The target was archease from an unclassified Nitrospira, a member of a protein family known for assisting RNA ligation. Its binding site combined a helical face, where hydrophobic side chains lay among acidic ones, with neighbouring strands and loops.

The target sequence, possibly one domain of the protein: MTDDMGKAHRFLDEIVLGDLAFEATGNSVSELFAAAGLAVIEVMADPLTVETNWTKDCFLSESELEDLFFEWLNSIVFIKDVEGVVFHKVHAMVRQDSENNLWHLDATLTGDRVDAARQDLRTDVKAVTKHLFEIRHDESGWYARAVLDL

The starting design, a 68-residue minibinder: SSEENRRLARAAIARLREAEKSLSGEDRKKAQAFIAILERQLENPELISSPSLIKRMLDYIDRFLAAQ

Backbone model:
């Protein structure tokens, strides 16, 4: 699923008015989380027009990987709303902590405060939904699909 | 549970609306943003049923209100 500029995500035709779906892939679970995170930030603004004056680390833990992934994507939307920012890049590192039966995410979101005069702002994302939400791993690697409520 | 999360969200909205009366500028905008987010979560069973999303948001709100 690598497309233009080496991206590991693609947007699907709109399923319902006011929604936007995407698929993402990765050779590792960390690469999948980063690819999906990039998809979410690209919906909201062109990352190439967003400076890097703002940074936030994000740390999440969940017992189920699907729940961690859902919280990851919704955390991006939550941070955008609360901090009034859009994003330039995302970094994600996911690890399994078998001793505690947890998955952990250490992520960094980089961007800047919203500035319509300098940034190519696109679409507001209200939430990431569980409609058609899927994350799986098979012999081909990691795959996910998510639907954004616009 | 989802019922408990809904109760906590509604209580947080009430606290934010009370604080909003004495806020201005960016702080008022942040309070309004938190309310909108909580209202969206109350209307979406999938979001309100996630204990970690609610807990994280309530922690943010508590820190915001404590700073006022």
């Amino acid at each position: 699923m690598t497309d233009d500029m080496g991206k590991a995500h693609r947007f699907l035709d709109e399923i319902v008015l006011g929604d936007l779906a995407f698929e993402a892939t990765g050779n590792s679970v960390s690469e999948l989380f980063a690819a999906a995170g990039l998809a979410v930030i690209e919906v909201m603004a062109d990352p190439l027009t967003v400076e890097t004056n703002w940074t936030k680390d994000c740390f999440l833990s969940e017992s189920e990987l699907e729940d961690l992934f859902f919280e990851w994507l919704n955390s991006i939307v939550f941070i955008k709303d609360v901090e009034g920012v859009v994003f330039h890049k995302v970094h994600a590192m996911v690890r399994q902590d078998s001793e505690n039966n947890l998955w952990h995410l250490d992520a960094t979101l980089t961007g800047d405060r919203v500035d319509a005069a300098r940034q190519d702002l696109r679409t507001d994302v209200k939430a990431v939904t569980k409609h058609l939400f899927e994350i799986r791993h098979d012999e081909s690697g990691w795959y996910a699909r998510a639907v954004l409520d616009l | 549970s989802s019922e408990e999360n809904r109760r906590l969200a509604r209580a947080a909205i009430a606290r934010l609306r009370e604080a909003e009366k004495s806020l201005s500028g960016e702080d008022r905008k942040k309070a309004q943003a938190f309310i909108a987010i909580l209202e969206r979560q109350l209307e979406n069973p999938e979001l309100i049923s996630s204990p970690s999303l609610i807990k994280r948001m309530l922690d943010y709100i508590d820190r915001f209100l404590a700073a006022q």

The binder's second and third helices covered target Phe70, Phe78 and Val82, while the loop between those helices reached target Ala127 and Lys130. All structures and binding outcomes here were computed, not measured. Each design was compared with its parent sequence, the best one found up to that point.

The first design put valine in place of Leu53, a third-helix residue that rested against target Phe70, Glu71 and Asn74. Predicted binding after the change was weaker, so leucine stayed. No reliable bound arrangement emerged. Valine is shorter and less suited to helices, so it may have left this patch underfilled.

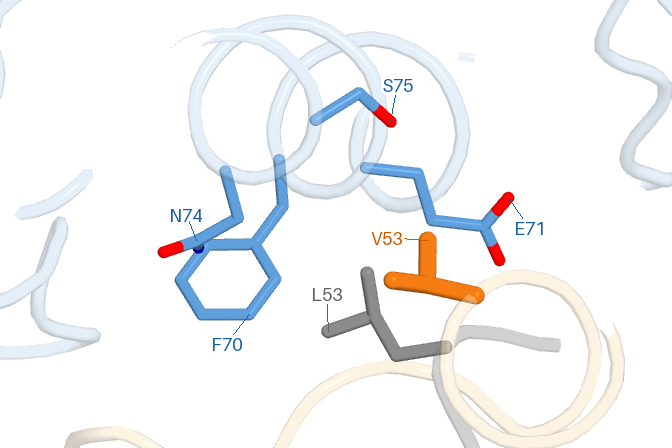
Valine in place of binder Leu53, with the old side chain gray, the new one orange, and target Phe70, Glu71, Asn74 and Ser75 blue. Dashes in these pictures mark polar contacts in a single prediction; some don't hold up in repeat predictions, and the text doesn't count them.

Next came methionine in place of Phe34, which touched target Phe78 and Val82 from the second helix, and phenylalanine in place of Leu47, which touched target Phe70 and Ala127 from the loop. The pair was predicted to be neutral and was not kept. Met34 reached only target Val82, and Phe47 found no lasting partner. Adjustments elsewhere, including a hydrogen bond from binder Tyr60 to target Glu83, may have compensated.

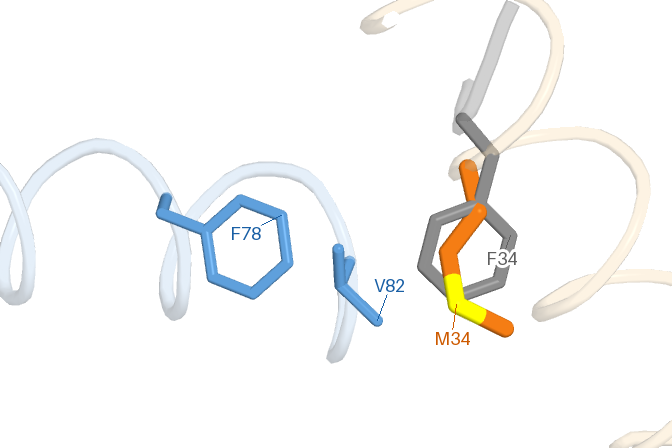
Methionine in place of binder Phe34, beside target Phe78 and Val82.

Another design altered the third helix, with tyrosine in place of Arg56 and serine in place of Met57. The arginine had touched target Leu60 and hydrogen-bonded to target Ser75, while the methionine lay on target Phe78. The result was modelled as on par with the parent sequence, which was retained. Tyr56 spread across target Leu60, Glu71, Ser75 and Phe78, whereas Ser57 only grazed Phe78, so gained and lost packing may have cancelled.

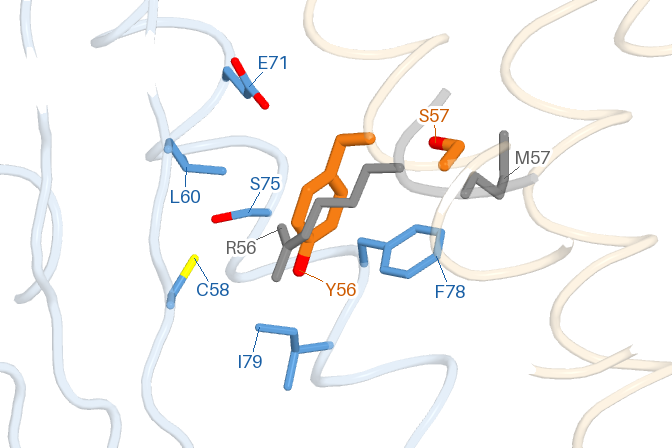
Tyrosine in place of binder Arg56 and serine in place of Met57, near target Leu60, Glu71, Ser75 and Phe78.

Alanine in place of Phe34 removed the ring that lay against target Phe78 and Val82. Following this change, the target was expected to be bound less well, and the design was dropped. The binder could not be placed with confidence, probably because a methyl group was too small to cover that hydrophobic surface.

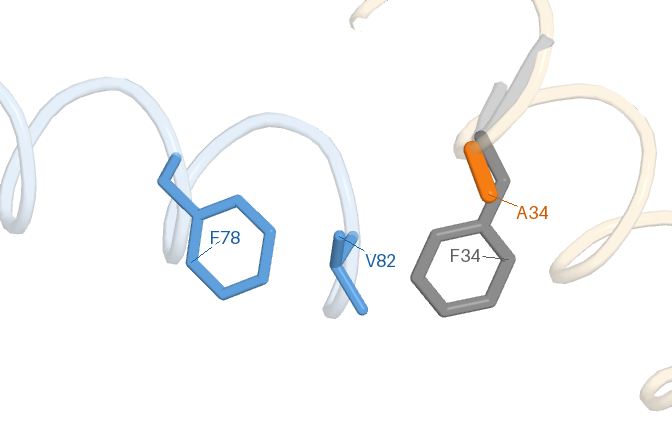
Alanine in place of binder Phe34, beside target Phe78 and Val82.

The binder's loop then received alanine in place of Glu46 and asparagine in place of Ser50. The glutamate had leaned on target Lys130 and hydrogen-bonded to its backbone, while the serine had brushed target Glu71. The computed effect on binding was unfavorable, and neither change was kept. No dependable complex formed in the model. Losing the hold on Lys130 was a plausible cause, although the two changes were not separated.

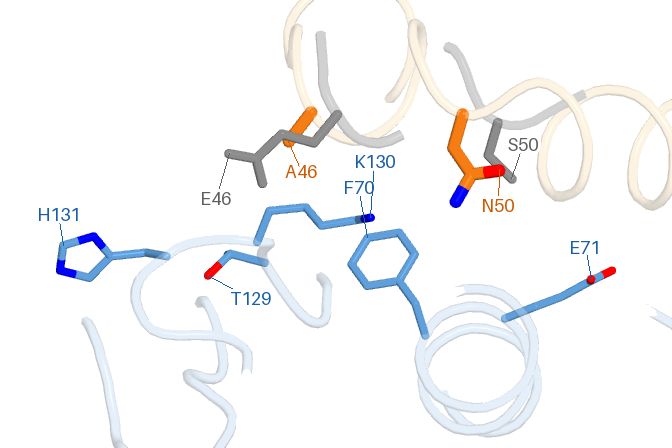
Alanine in place of binder Glu46 and asparagine in place of Ser50, near target Phe70, Glu71, Thr129 and Lys130.

Tyrosine in place of Met57 changed a third-helix side chain that rested on target Phe78. This variant behaved as an improved binder in the prediction and became the parent sequence. Tyr57 kept the same partner, while binder Tyr60 moved its hydrogen bond from target Lys56 to target Glu83. A rigid aromatic ring may have matched Phe78 better than flexible methionine did.

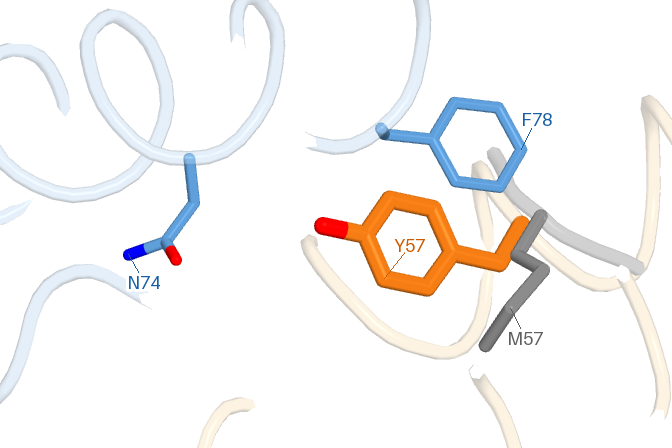
Tyrosine in place of binder Met57, beside target Asn74 and Phe78.

The following design combined aspartate in place of Glu26, a second-helix residue salt-bridged to target Arg113, with phenylalanine in place of Tyr57, which lay on target Phe78. Binding was predicted to be weaker, and the parent sequence stood. With no trustworthy bound structure, the cause remained open: the shorter acid might have fallen short of Arg113, or the tyrosine hydroxyl might have mattered.

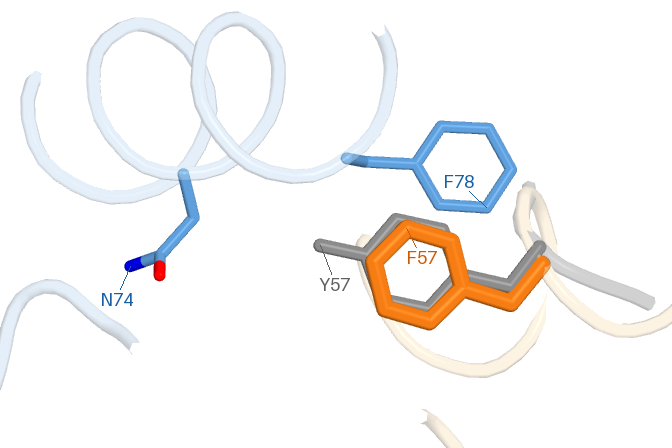
Phenylalanine in place of binder Tyr57, beside target Asn74 and Phe78.

Alanine in place of Ser49 altered a loop residue that had no consistent contact with the target. The prediction marked it as probably a neutral change, and serine stayed. Ala49 likewise found no partner, which may explain the indifference, though binder Arg56 picked up packing against target Glu71.

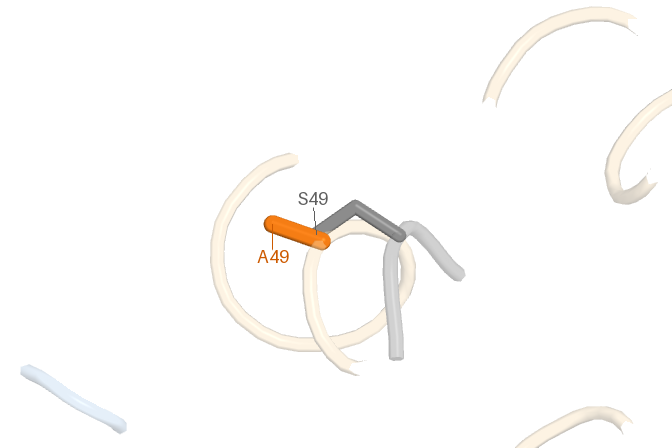
Alanine in place of binder Ser49, with no target residue near enough to be drawn.

On the second helix came serine in place of Ala33, which had skimmed target Asp81 and Val82, and tyrosine in place of Ile37, which had sat against target Phe78 and Asp81. This was modelled as a poorer binder than the parent sequence and was discarded. Both new residues made only glancing contacts, and binder Glu46 lost its hydrogen bond to target Lys130. Tyr37 did not pack against Phe78, suggesting that its ring fitted badly where isoleucine had been.

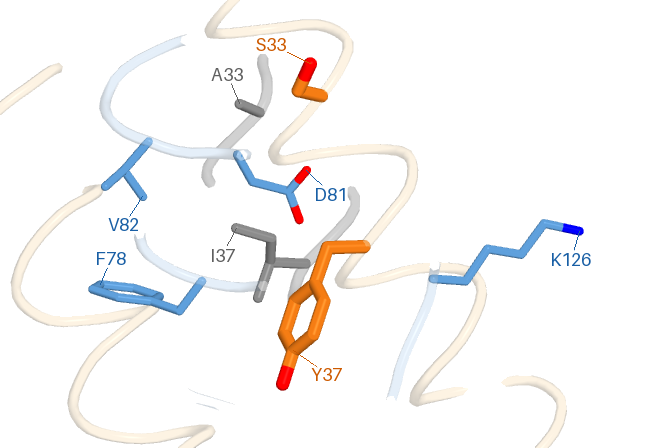
Tyrosine in place of binder Ile37 and serine in place of Ala33, near target Phe78, Asp81, Val82 and Lys126.

Two loop changes followed: arginine in place of Asn44, which had no regular partner, and aspartate in place of Glu46, which held target Lys130. With these changes, the target was expected to be bound far better, and both were carried forward. Arg44 formed a salt bridge with target Asp149, while Asp46 preserved the packing and the hydrogen bond to the Lys130 backbone. A long, positive side chain reaching an unused acid was a likely contributor, though neither change was tested alone.

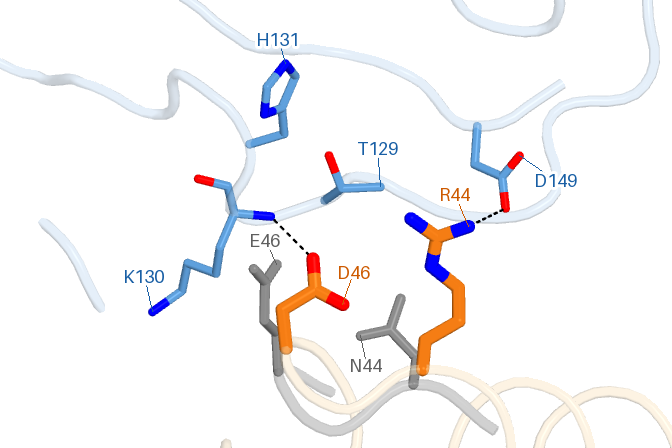
Aspartate in place of binder Glu46 and arginine in place of Asn44, near target Thr129, Lys130, His131 and Asp149.

Leucine in place of Lys30 changed a second-helix residue that formed a salt bridge with target Glu83. The computed verdict was strongly unfavorable, so lysine remained. Leu30 had no stable contact, and the binder shifted. Despite some new contacts elsewhere, binder Glu26 parted from target Arg113, and binder Phe34 and Ile37 left target Phe78. The charge pair had apparently helped hold the whole helix in position.

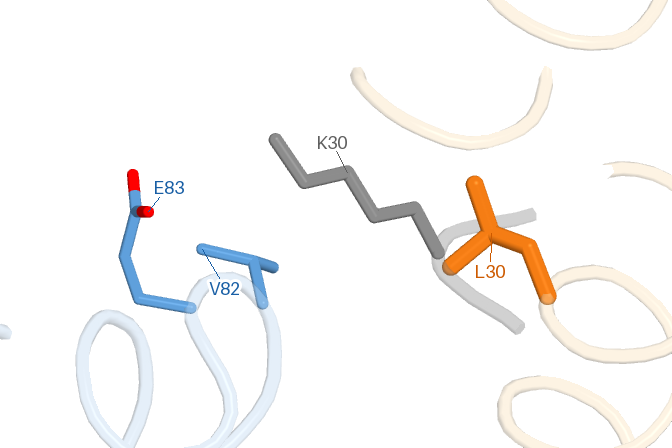
Leucine in place of binder Lys30, beside target Val82 and Glu83.

Tryptophan in place of Lys30 replaced the same partner of target Glu83 with a large aromatic group. The variant behaved as a severely compromised binder in the model and was set aside. It had no convincing placement on the target, consistent with a need for positive charge that hydrophobic bulk could not meet.

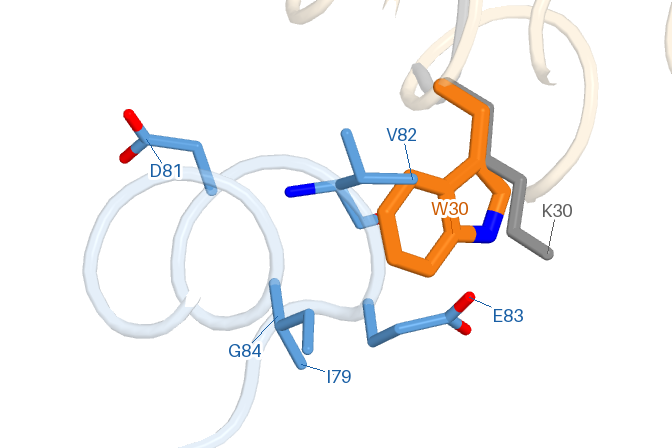
Tryptophan in place of binder Lys30, laid onto the earlier design's pose near target Asp81, Val82 and Glu83.

Alanine in place of Ser49 was then tried in the parent sequence carrying Arg44 and Asp46, where the serine still lacked a steady partner. Predicted binding was stronger, and alanine was adopted. The loop rearranged its contacts: the backbones of binder Ala49 and Leu47 hydrogen-bonded to target Lys130 as Asp46 let go, and binder Ile48 replaced Leu47 against target Ala127. Since the new bonds came from the backbone, alanine probably acted through loop shape, an effect that seemed to depend on its altered neighbours.

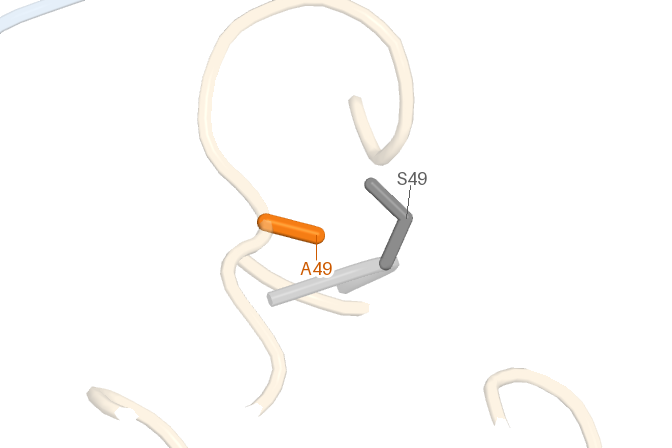
Alanine in place of binder Ser49, with the old binder laid onto the new pose and no target residue close enough to be drawn.

Methionine in place of Phe34 returned, now with glutamate in place of Tyr60 on the third helix. The phenylalanine had covered target Phe78 and Val82, while the tyrosine had touched Phe78 and hydrogen-bonded to target Lys56. The prediction indicated a better binder, and both changes were kept. Met34 held both hydrophobic partners, Glu60 still touched Phe78 without the hydrogen bond, and binder Ala33 settled against Val82. A flexible methionine may have let the helix sit closer, but the credit could not be divided.

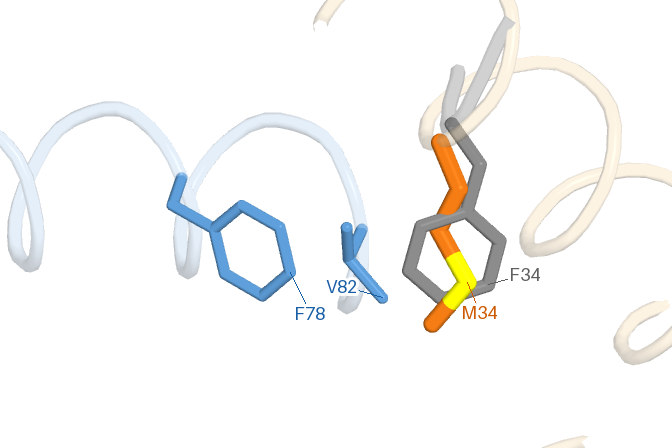
Methionine in place of binder Phe34, with target Phe78 and Val82.

Three changes came together next: alanine in place of Pro45 and glutamate in place of Leu47 in the loop, and threonine in place of Ile54 in the third helix. The proline had grazed target Lys130, the leucine had touched target Thr129 and paired backbone to backbone with Lys130, and the isoleucine had no persistent target contact. This was modelled as a better binder than the parent sequence and replaced it. Glu47 kept the backbone pairing, Ala45 and Thr54 still offered little or no contact, and the backbone of binder Asp46 gained a hydrogen bond to Lys130. Removing proline may have relaxed the loop, though no single change was isolated.

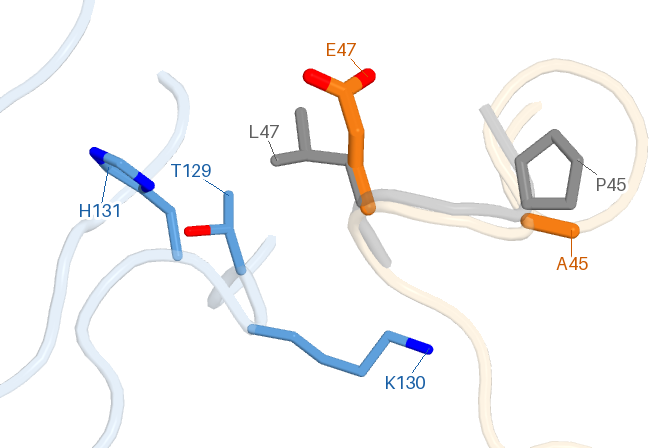
Glutamate in place of binder Leu47 and alanine in place of Pro45, near target Thr129, Lys130 and His131.

A further design had asparagine in place of Met34, lysine in place of Ser52 and glutamate in place of Arg56. The methionine had covered target Phe78 and Val82. On the third helix, the serine had hydrogen-bonded to target Glu71, and the arginine had touched target Leu60 and formed salt bridges with target Glu62 and Glu71. The target was expected to be bound far worse, and the design was rejected. No credible complex emerged. A polar amide on a hydrophobic patch, crowding by lysine, or an acid facing two acids could each have contributed.

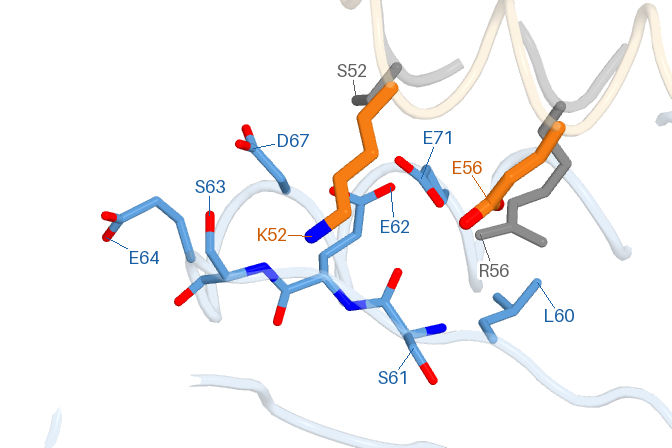
Lysine in place of binder Ser52 and glutamate in place of Arg56, laid onto the earlier design's pose near target Leu60, Glu62, Asp67 and Glu71.

Histidine in place of Arg56 changed only that partner of target Leu60, Glu62 and Glu71. The computed effect on binding was neutral, and arginine stayed. His56 kept the contact with Leu60 but neither salt bridge, suggesting that those charge pairs added little net benefit.

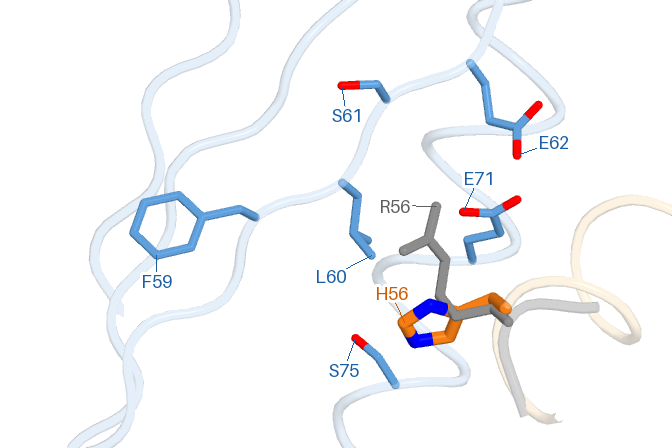
Histidine in place of binder Arg56, near target Leu60, Glu62, Glu71 and Ser75.

The best design overall carried Met34, Arg44, Ala45, Asp46, Glu47, Ala49, Thr54, Tyr57 and Glu60. It was predicted to bind far better than the starting design, with a confidently modelled interface.

Its sequence: SSEENRRLARAAIARLREAEKSLSGEDRKKAQAMIAILERQLERADEIASPSLTKRYLDEIDRFLAAQ

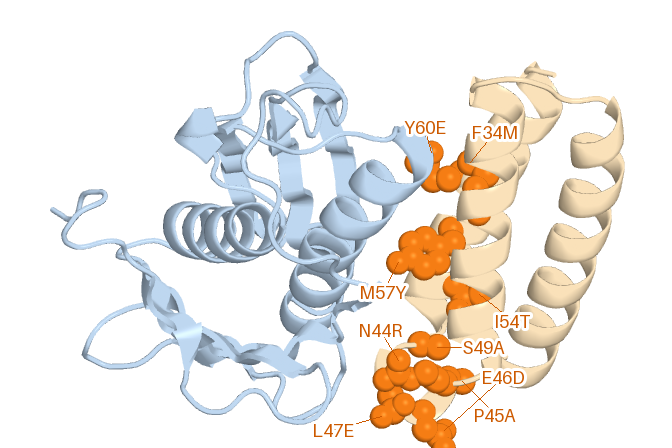
The whole final complex, with the target pale blue, the binder pale orange, and side chains that differ from the start as orange spheres.

The predictions favored a hydrophobic centre: binder Leu53 against target Phe70, and binder Met34, Ile37 and Tyr57 around target Phe78, with Met34 also covering target Val82. They favored complementary charges at the edges, pairing binder Lys30 with target Glu83 and, on less direct evidence, binder Glu26 with target Arg113 and binder Arg44 with target Asp149. The preferred loop offered its backbone to target Lys130, with alanine at binder position 49 helping only after the nearby changes. Binder position 56 was more forgiving, accepting histidine or, alongside another change, tyrosine.

The predictions argued against shrinking binder position 34 to alanine or 53 to valine, and especially against trading Lys30 for a hydrophobic residue. Tyrosine at binder position 37, asparagine at 34, alanine at 46, lysine at 52 and glutamate at 56 also looked risky, although each was seen only in combination with other changes.